# Fitting a nanobody to a DUF3489 domain-containing protein

The nanobody in this study covers a mostly helical patch on its target, a DUF3489 domain-containing protein from Alphaproteobacteria. Prolines, valines and alanines make much of that surface nonpolar, while a glutamate, an aspartate and a histidine supply polar partners.

Target sequence: MSDADDRIEIESITSPNHVQRVNRAKYMAMREALLPVLPKTAPGVTVAEAKAALLDHLSPDLFPGGAKAGWWLKAVQLDLEAKGVIARGSAKPVRLYRCA

Starting nanobody (VHH): QVQLVESGGGLVQAGGSLRLSCAASGFTSPIVKMAWYRQAPGKEREWVAAILVASDYTKYADSVKGRFTISRDNAKNTVYLQMNSLKPEDTAVYYCYVVAGGEYWGQGTQVTVSA

Residues are numbered sequentially along each chain, not by an antibody scheme. Every structure and binding outcome here is computed, and none is measured.

In the starting model, the binder's CDR2 loop lies over target P36, V37, P39 and H57. CDR1 meets target V45, E49, A53 and D56, and CDR3 meets target E49 and A52. Each variant makes one change to the running best, initially the starting nanobody, and is compared with it. A change is carried forward only if it strengthens predicted binding.

## CDR2 and CDR1 along the target's prolines and helices

The first variant carries A54V in CDR2, and predicted binding is much weaker. The alanine's methyl group rests against target P39, in a loop, but with valine the nanobody can no longer be placed reliably on the target. Valine branches right next to the backbone, so it may be too wide for this spot, although there are no dependable new contacts to confirm that.

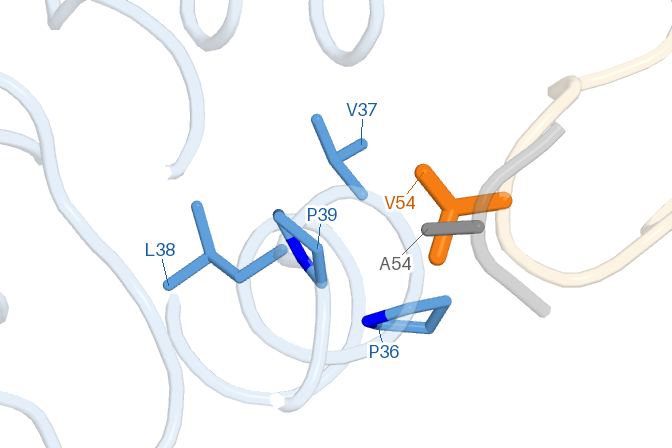
Binder change A54V beside target P36, V37, L38 and P39, with the old side chain in gray, the new one in orange and the target's residues in blue. Here and below, any dashes link polar atoms that lie close in one sampled model; the text follows the consensus of the predictions, so the two can differ.

With L52V, also in CDR2, the modelled interaction gets far weaker. Leucine lies against target P36 and V37, a natural pairing of nonpolar groups, whereas the valine variant has no trustworthy binding arrangement. Valine is also hydrophobic but is shorter, and it plausibly fails to reach across the same surface.

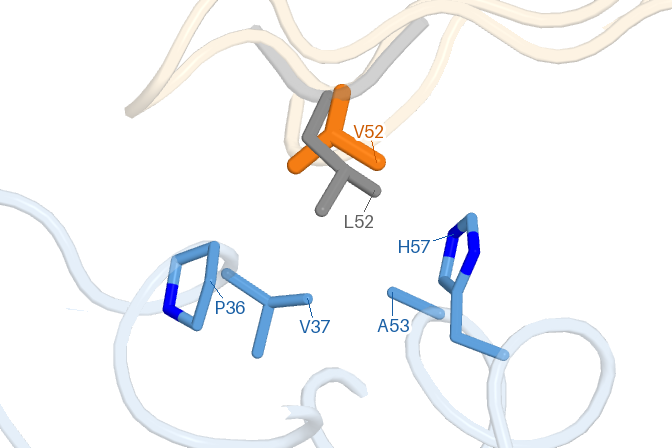
Binder change L52V with target P36, V37, A53 and H57.

K33Y, in CDR1, makes predicted binding much weaker. The lysine touches target A53, donates a hydrogen bond to its backbone and forms a salt bridge with target D56. With tyrosine, the nanobody's position becomes uncertain. A rigid, neutral ring probably cannot stand in for a flexible chain that delivers a positive charge to nearby oxygen atoms.

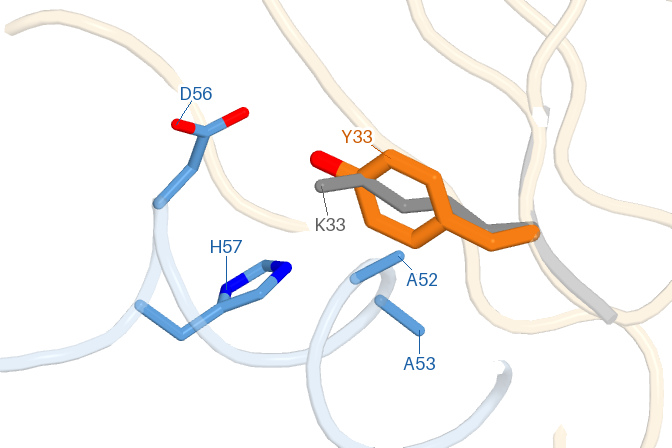
Binder change K33Y, laid onto the earlier design's pose, with target A52, A53, D56 and H57.

Back in CDR2, Y57W leaves predicted binding about the same. Tryptophan contacts target P36 and H57 just as tyrosine does. The larger ring system finds no new partner, which suggests that extra aromatic surface adds little here. The starting nanobody remains the running best.

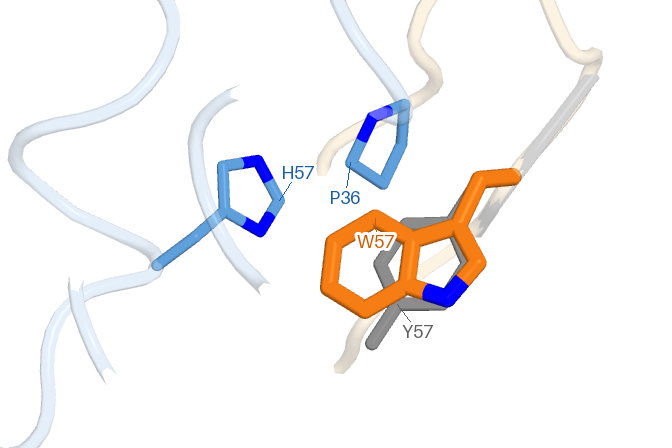
Binder change Y57W with target P36 and H57.

The modelled interaction gets much weaker with S55G, in the same loop. Serine sits against target P36 and hydrogen-bonds to its backbone, and the glycine variant yields no reliable complex. Glycine removes the side chain and also frees the backbone, so lost contact, a looser loop or both could be responsible.

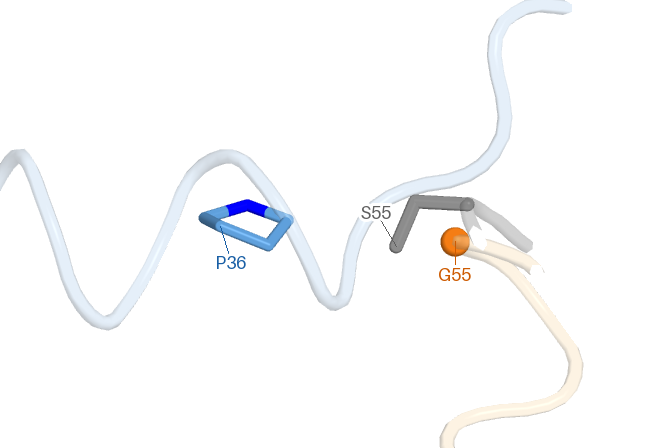
Binder change S55G next to target P36.

L52I returns to the CDR2 leucine, and predicted binding is far weaker. The fit against target P36 and V37 gives way to an uncertain placement. Isoleucine has exactly the same atoms as leucine, with the branch one carbon nearer the backbone, so the result points to shape mattering beyond size and hydrophobicity.

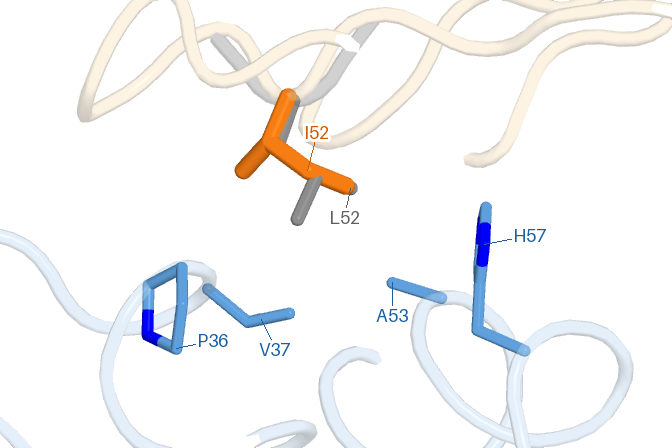
Binder change L52I among target P36, V37, A53 and H57.

With L52N, the modelled interaction becomes much weaker. Asparagine branches at the same carbon as leucine, yet the prediction cannot settle on how this variant sits. Its amide is costly to bury without hydrogen-bond partners, and the side chains of target P36 and V37 offer none. A similar outline is apparently not enough either.

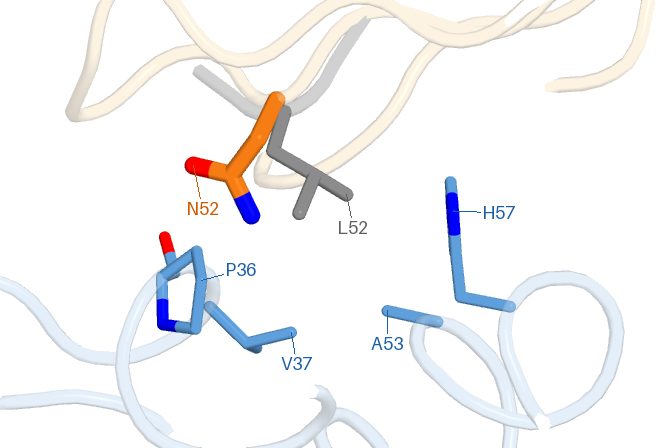
Binder change L52N, superimposed on the earlier design's pose, with target P36, V37, A53 and H57.

L52T gives far weaker predicted binding, with no dependable contacts to replace those with target P36 and V37. Threonine is short, branches early and carries a polar hydroxyl, so it combines the suspected drawbacks of the earlier replacements.

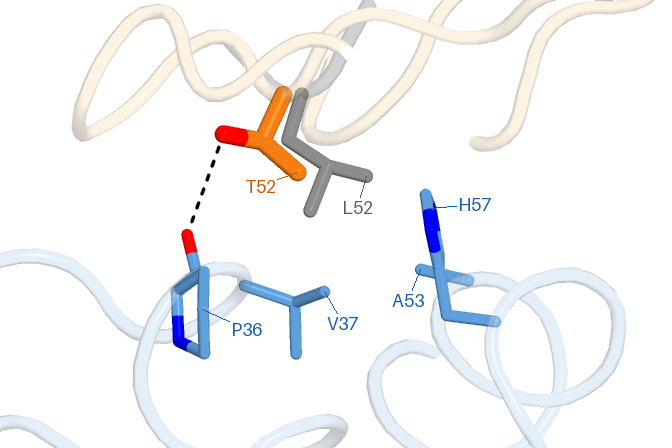
Binder change L52T near target P36, V37, A53 and H57.

In CDR1, V32Y makes the modelled interaction much weaker. Valine nestles against target V45, in a loop, and target E49, in a helix. The tyrosine variant has no well-defined position on the target, perhaps because its long ring does not fit where a compact side chain does. The running best is still the starting sequence.

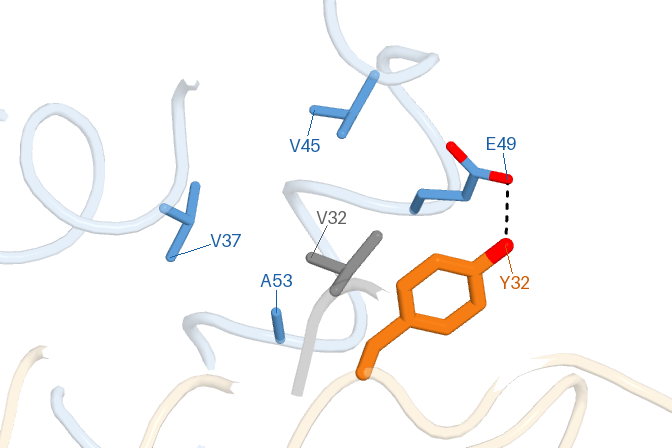
Binder change V32Y with target V37, V45, E49 and A53.

## CDR3 against the helix around target E49

V99I, in CDR3, makes predicted binding stronger. Valine contacts target E49 and A52, and isoleucine keeps both while also reaching target A53. Elsewhere, binder E103 loses its close contact with target A52. Alanines leave room on a helix face for a partner's side chain, and the extra carbon probably fills that room better. This variant becomes the running best.

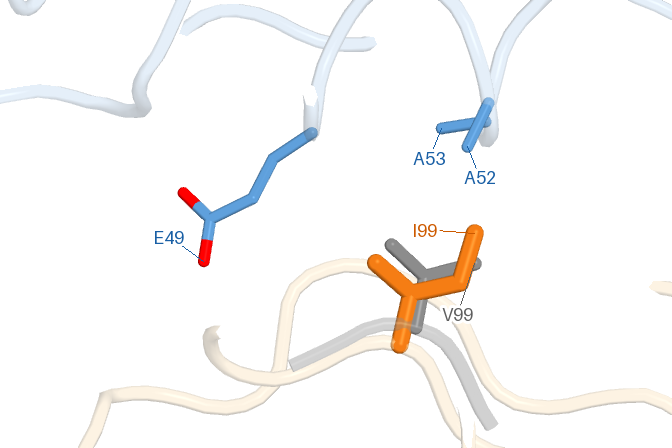
Binder change V99I with target E49, A52 and A53.

At the same position, I99L makes predicted binding far weaker than in the new running best. Isoleucine spans target E49, A52 and A53, but with leucine the complex is no longer predicted with confidence. Valine and isoleucine both branch at the first side-chain carbon, the beta carbon, so that shape seems to matter here. Binder position 52 shows the opposite preference, a reminder that leucine and isoleucine are not interchangeable.

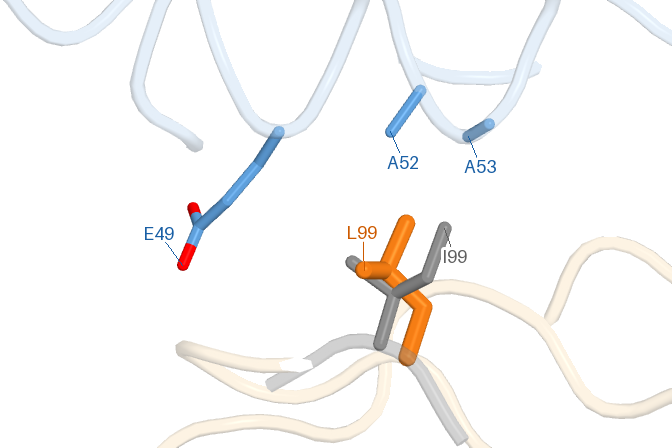
Binder change I99L beside target E49, A52 and A53.

Further along CDR3, G101N leaves the modelled interaction much weaker. Glycine hydrogen-bonds to target E49 through its own backbone, and the asparagine variant cannot be positioned reliably. An added side chain may obstruct that close approach or disfavor the loop shape that allows it.

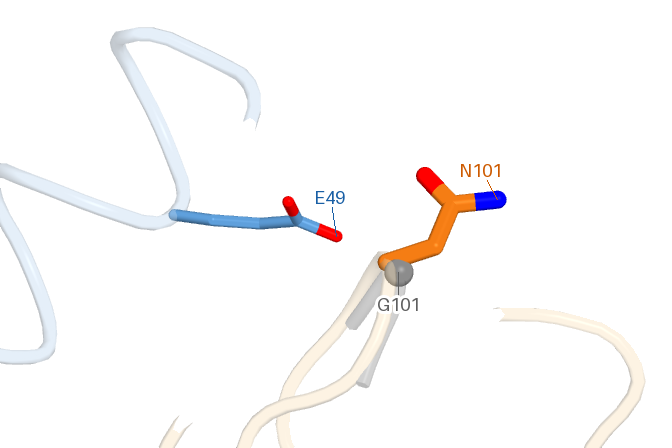
Binder change G101N next to target E49.

## CDR2 around target P36 and H57

Predicted binding is much weaker with S55V. Serine's contact with target P36 and its hydrogen bond to that backbone give way to an uncertain arrangement. Glycine and valine have opposite effects on bulk and flexibility, but both lack a hydroxyl. The hydrogen bond is therefore the simplest explanation for the preference for serine.

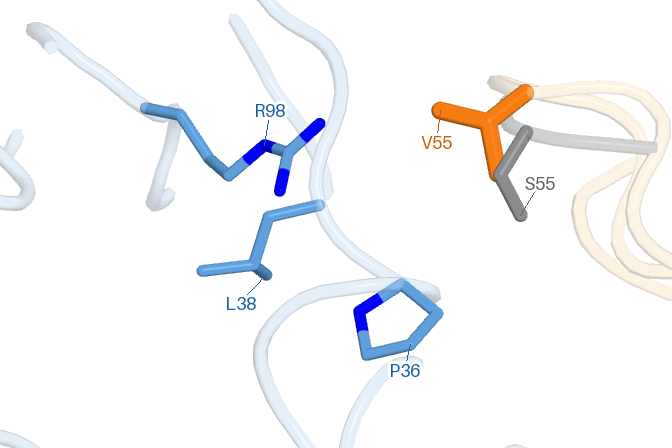
Binder change S55V with target P36, L38 and R98.

L52R makes the modelled interaction far weaker. In the running best, leucine touches target H57 as well as P36 and V37, while the arginine variant finds no convincing placement. A long, charged side chain is likely a poor match for this largely nonpolar spot. Taken together, the replacements suggest that the position needs both leucine's shape and its hydrophobicity.

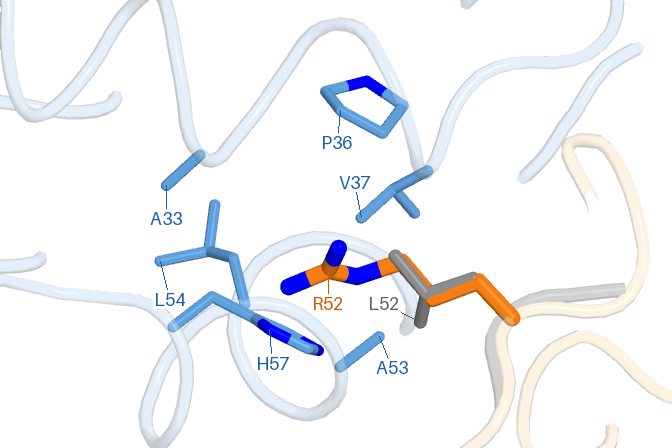
Binder change L52R, overlaid on the earlier design's pose, with target A33, P36, V37, A53, L54 and H57.

With Y57L, the modelled interaction gets stronger. Tyrosine lies against target P36 and H57, whereas leucine keeps only the contact with P36, so the contacts alone do not explain the gain. Since tryptophan performs about like tyrosine, one reading is that a ring is unnecessary and a smaller aliphatic group settles more comfortably against the proline. Y57L joins V99I in the running best.

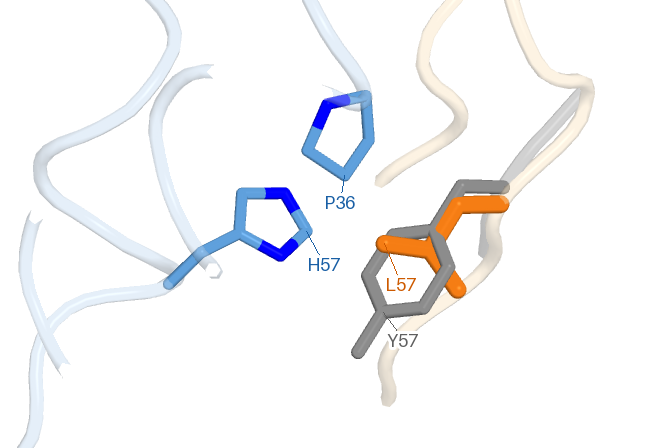
Binder change Y57L beside target P36 and H57.

## The CDR3 edge near target A52

E103K reverses a charge in CDR3, and predicted binding is stronger. Both glutamate and lysine only graze target A52, and the contacts that differ lie elsewhere. Binder K33 gives up its salt bridge with target D56 and gains a hydrogen bond to target H57. In the binder's framework, Y37 gains a hydrogen bond to target D56, and W47 comes against target H57. Meanwhile, binder L52 loses contact with target H57, and binder K59 loses a hydrogen bond that it had been making to the backbone of target D56.

This pattern suggests a small shift in how the nanobody sits. A positive charge may also suit a patch that contains the acidic target residues E49 and D56, although the new lysine makes no salt bridge to either. The change is carried forward.

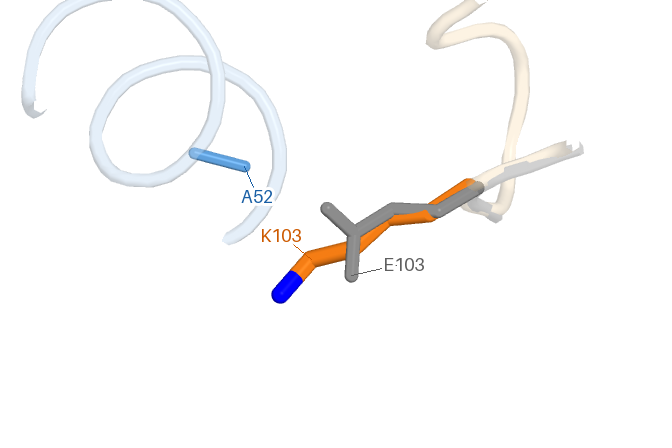
Binder change E103K near target A52.

## The interface as a whole

The best design overall carries V99I, Y57L and E103K. Its predicted binding is much stronger than that of the starting nanobody, though confidence in its modelled interface is only moderate.

Final nanobody: QVQLVESGGGLVQAGGSLRLSCAASGFTSPIVKMAWYRQAPGKEREWVAAILVASDLTKYADSVKGRFTISRDNAKNTVYLQMNSLKPEDTAVYYCYVIAGGKYWGQGTQVTVSA

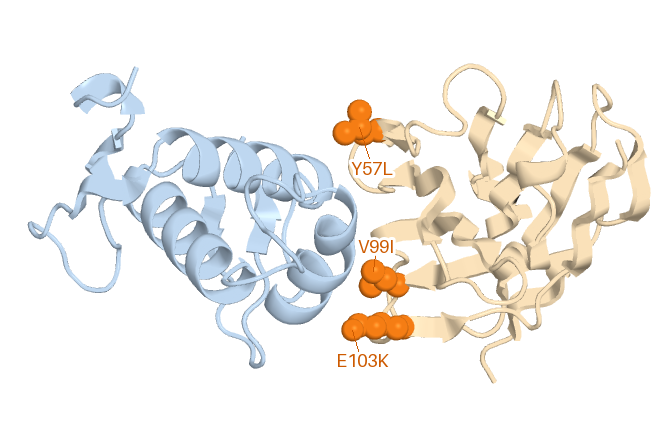
The whole final complex, with the target in pale blue, the binder in pale orange and the side chains that differ from the start as orange spheres.

The predictions favor closely fitted aliphatic side chains over this target's nonpolar surface. On the binder, that means leucine at 52 against target P36 and V37, a small alanine at 54 against target P39, and a compact valine at 32 against target V45 and E49. Binder position 99 does best with beta-branched isoleucine along target E49, A52 and A53, and binder position 57 prefers leucine to either aromatic residue tried.

The favored polar contacts often involve backbone atoms. Binder S55 and K33 bond to the backbones of target P36 and A53, respectively, and the backbone of binder G101 bonds to target E49. At the edge, lysine is preferred to glutamate at binder position 103, and with it the framework residues Y37 and W47 engage target D56 and H57.

The predictions argue against adding bulk at binder positions 32, 54 and 101, removing the hydroxyl at 55, or trading the lysine at 33 for tyrosine. They also disfavor shorter, polar or charged side chains at 52. At both 52 and 99, merely moving a branch by one carbon is enough to make predicted binding much weaker.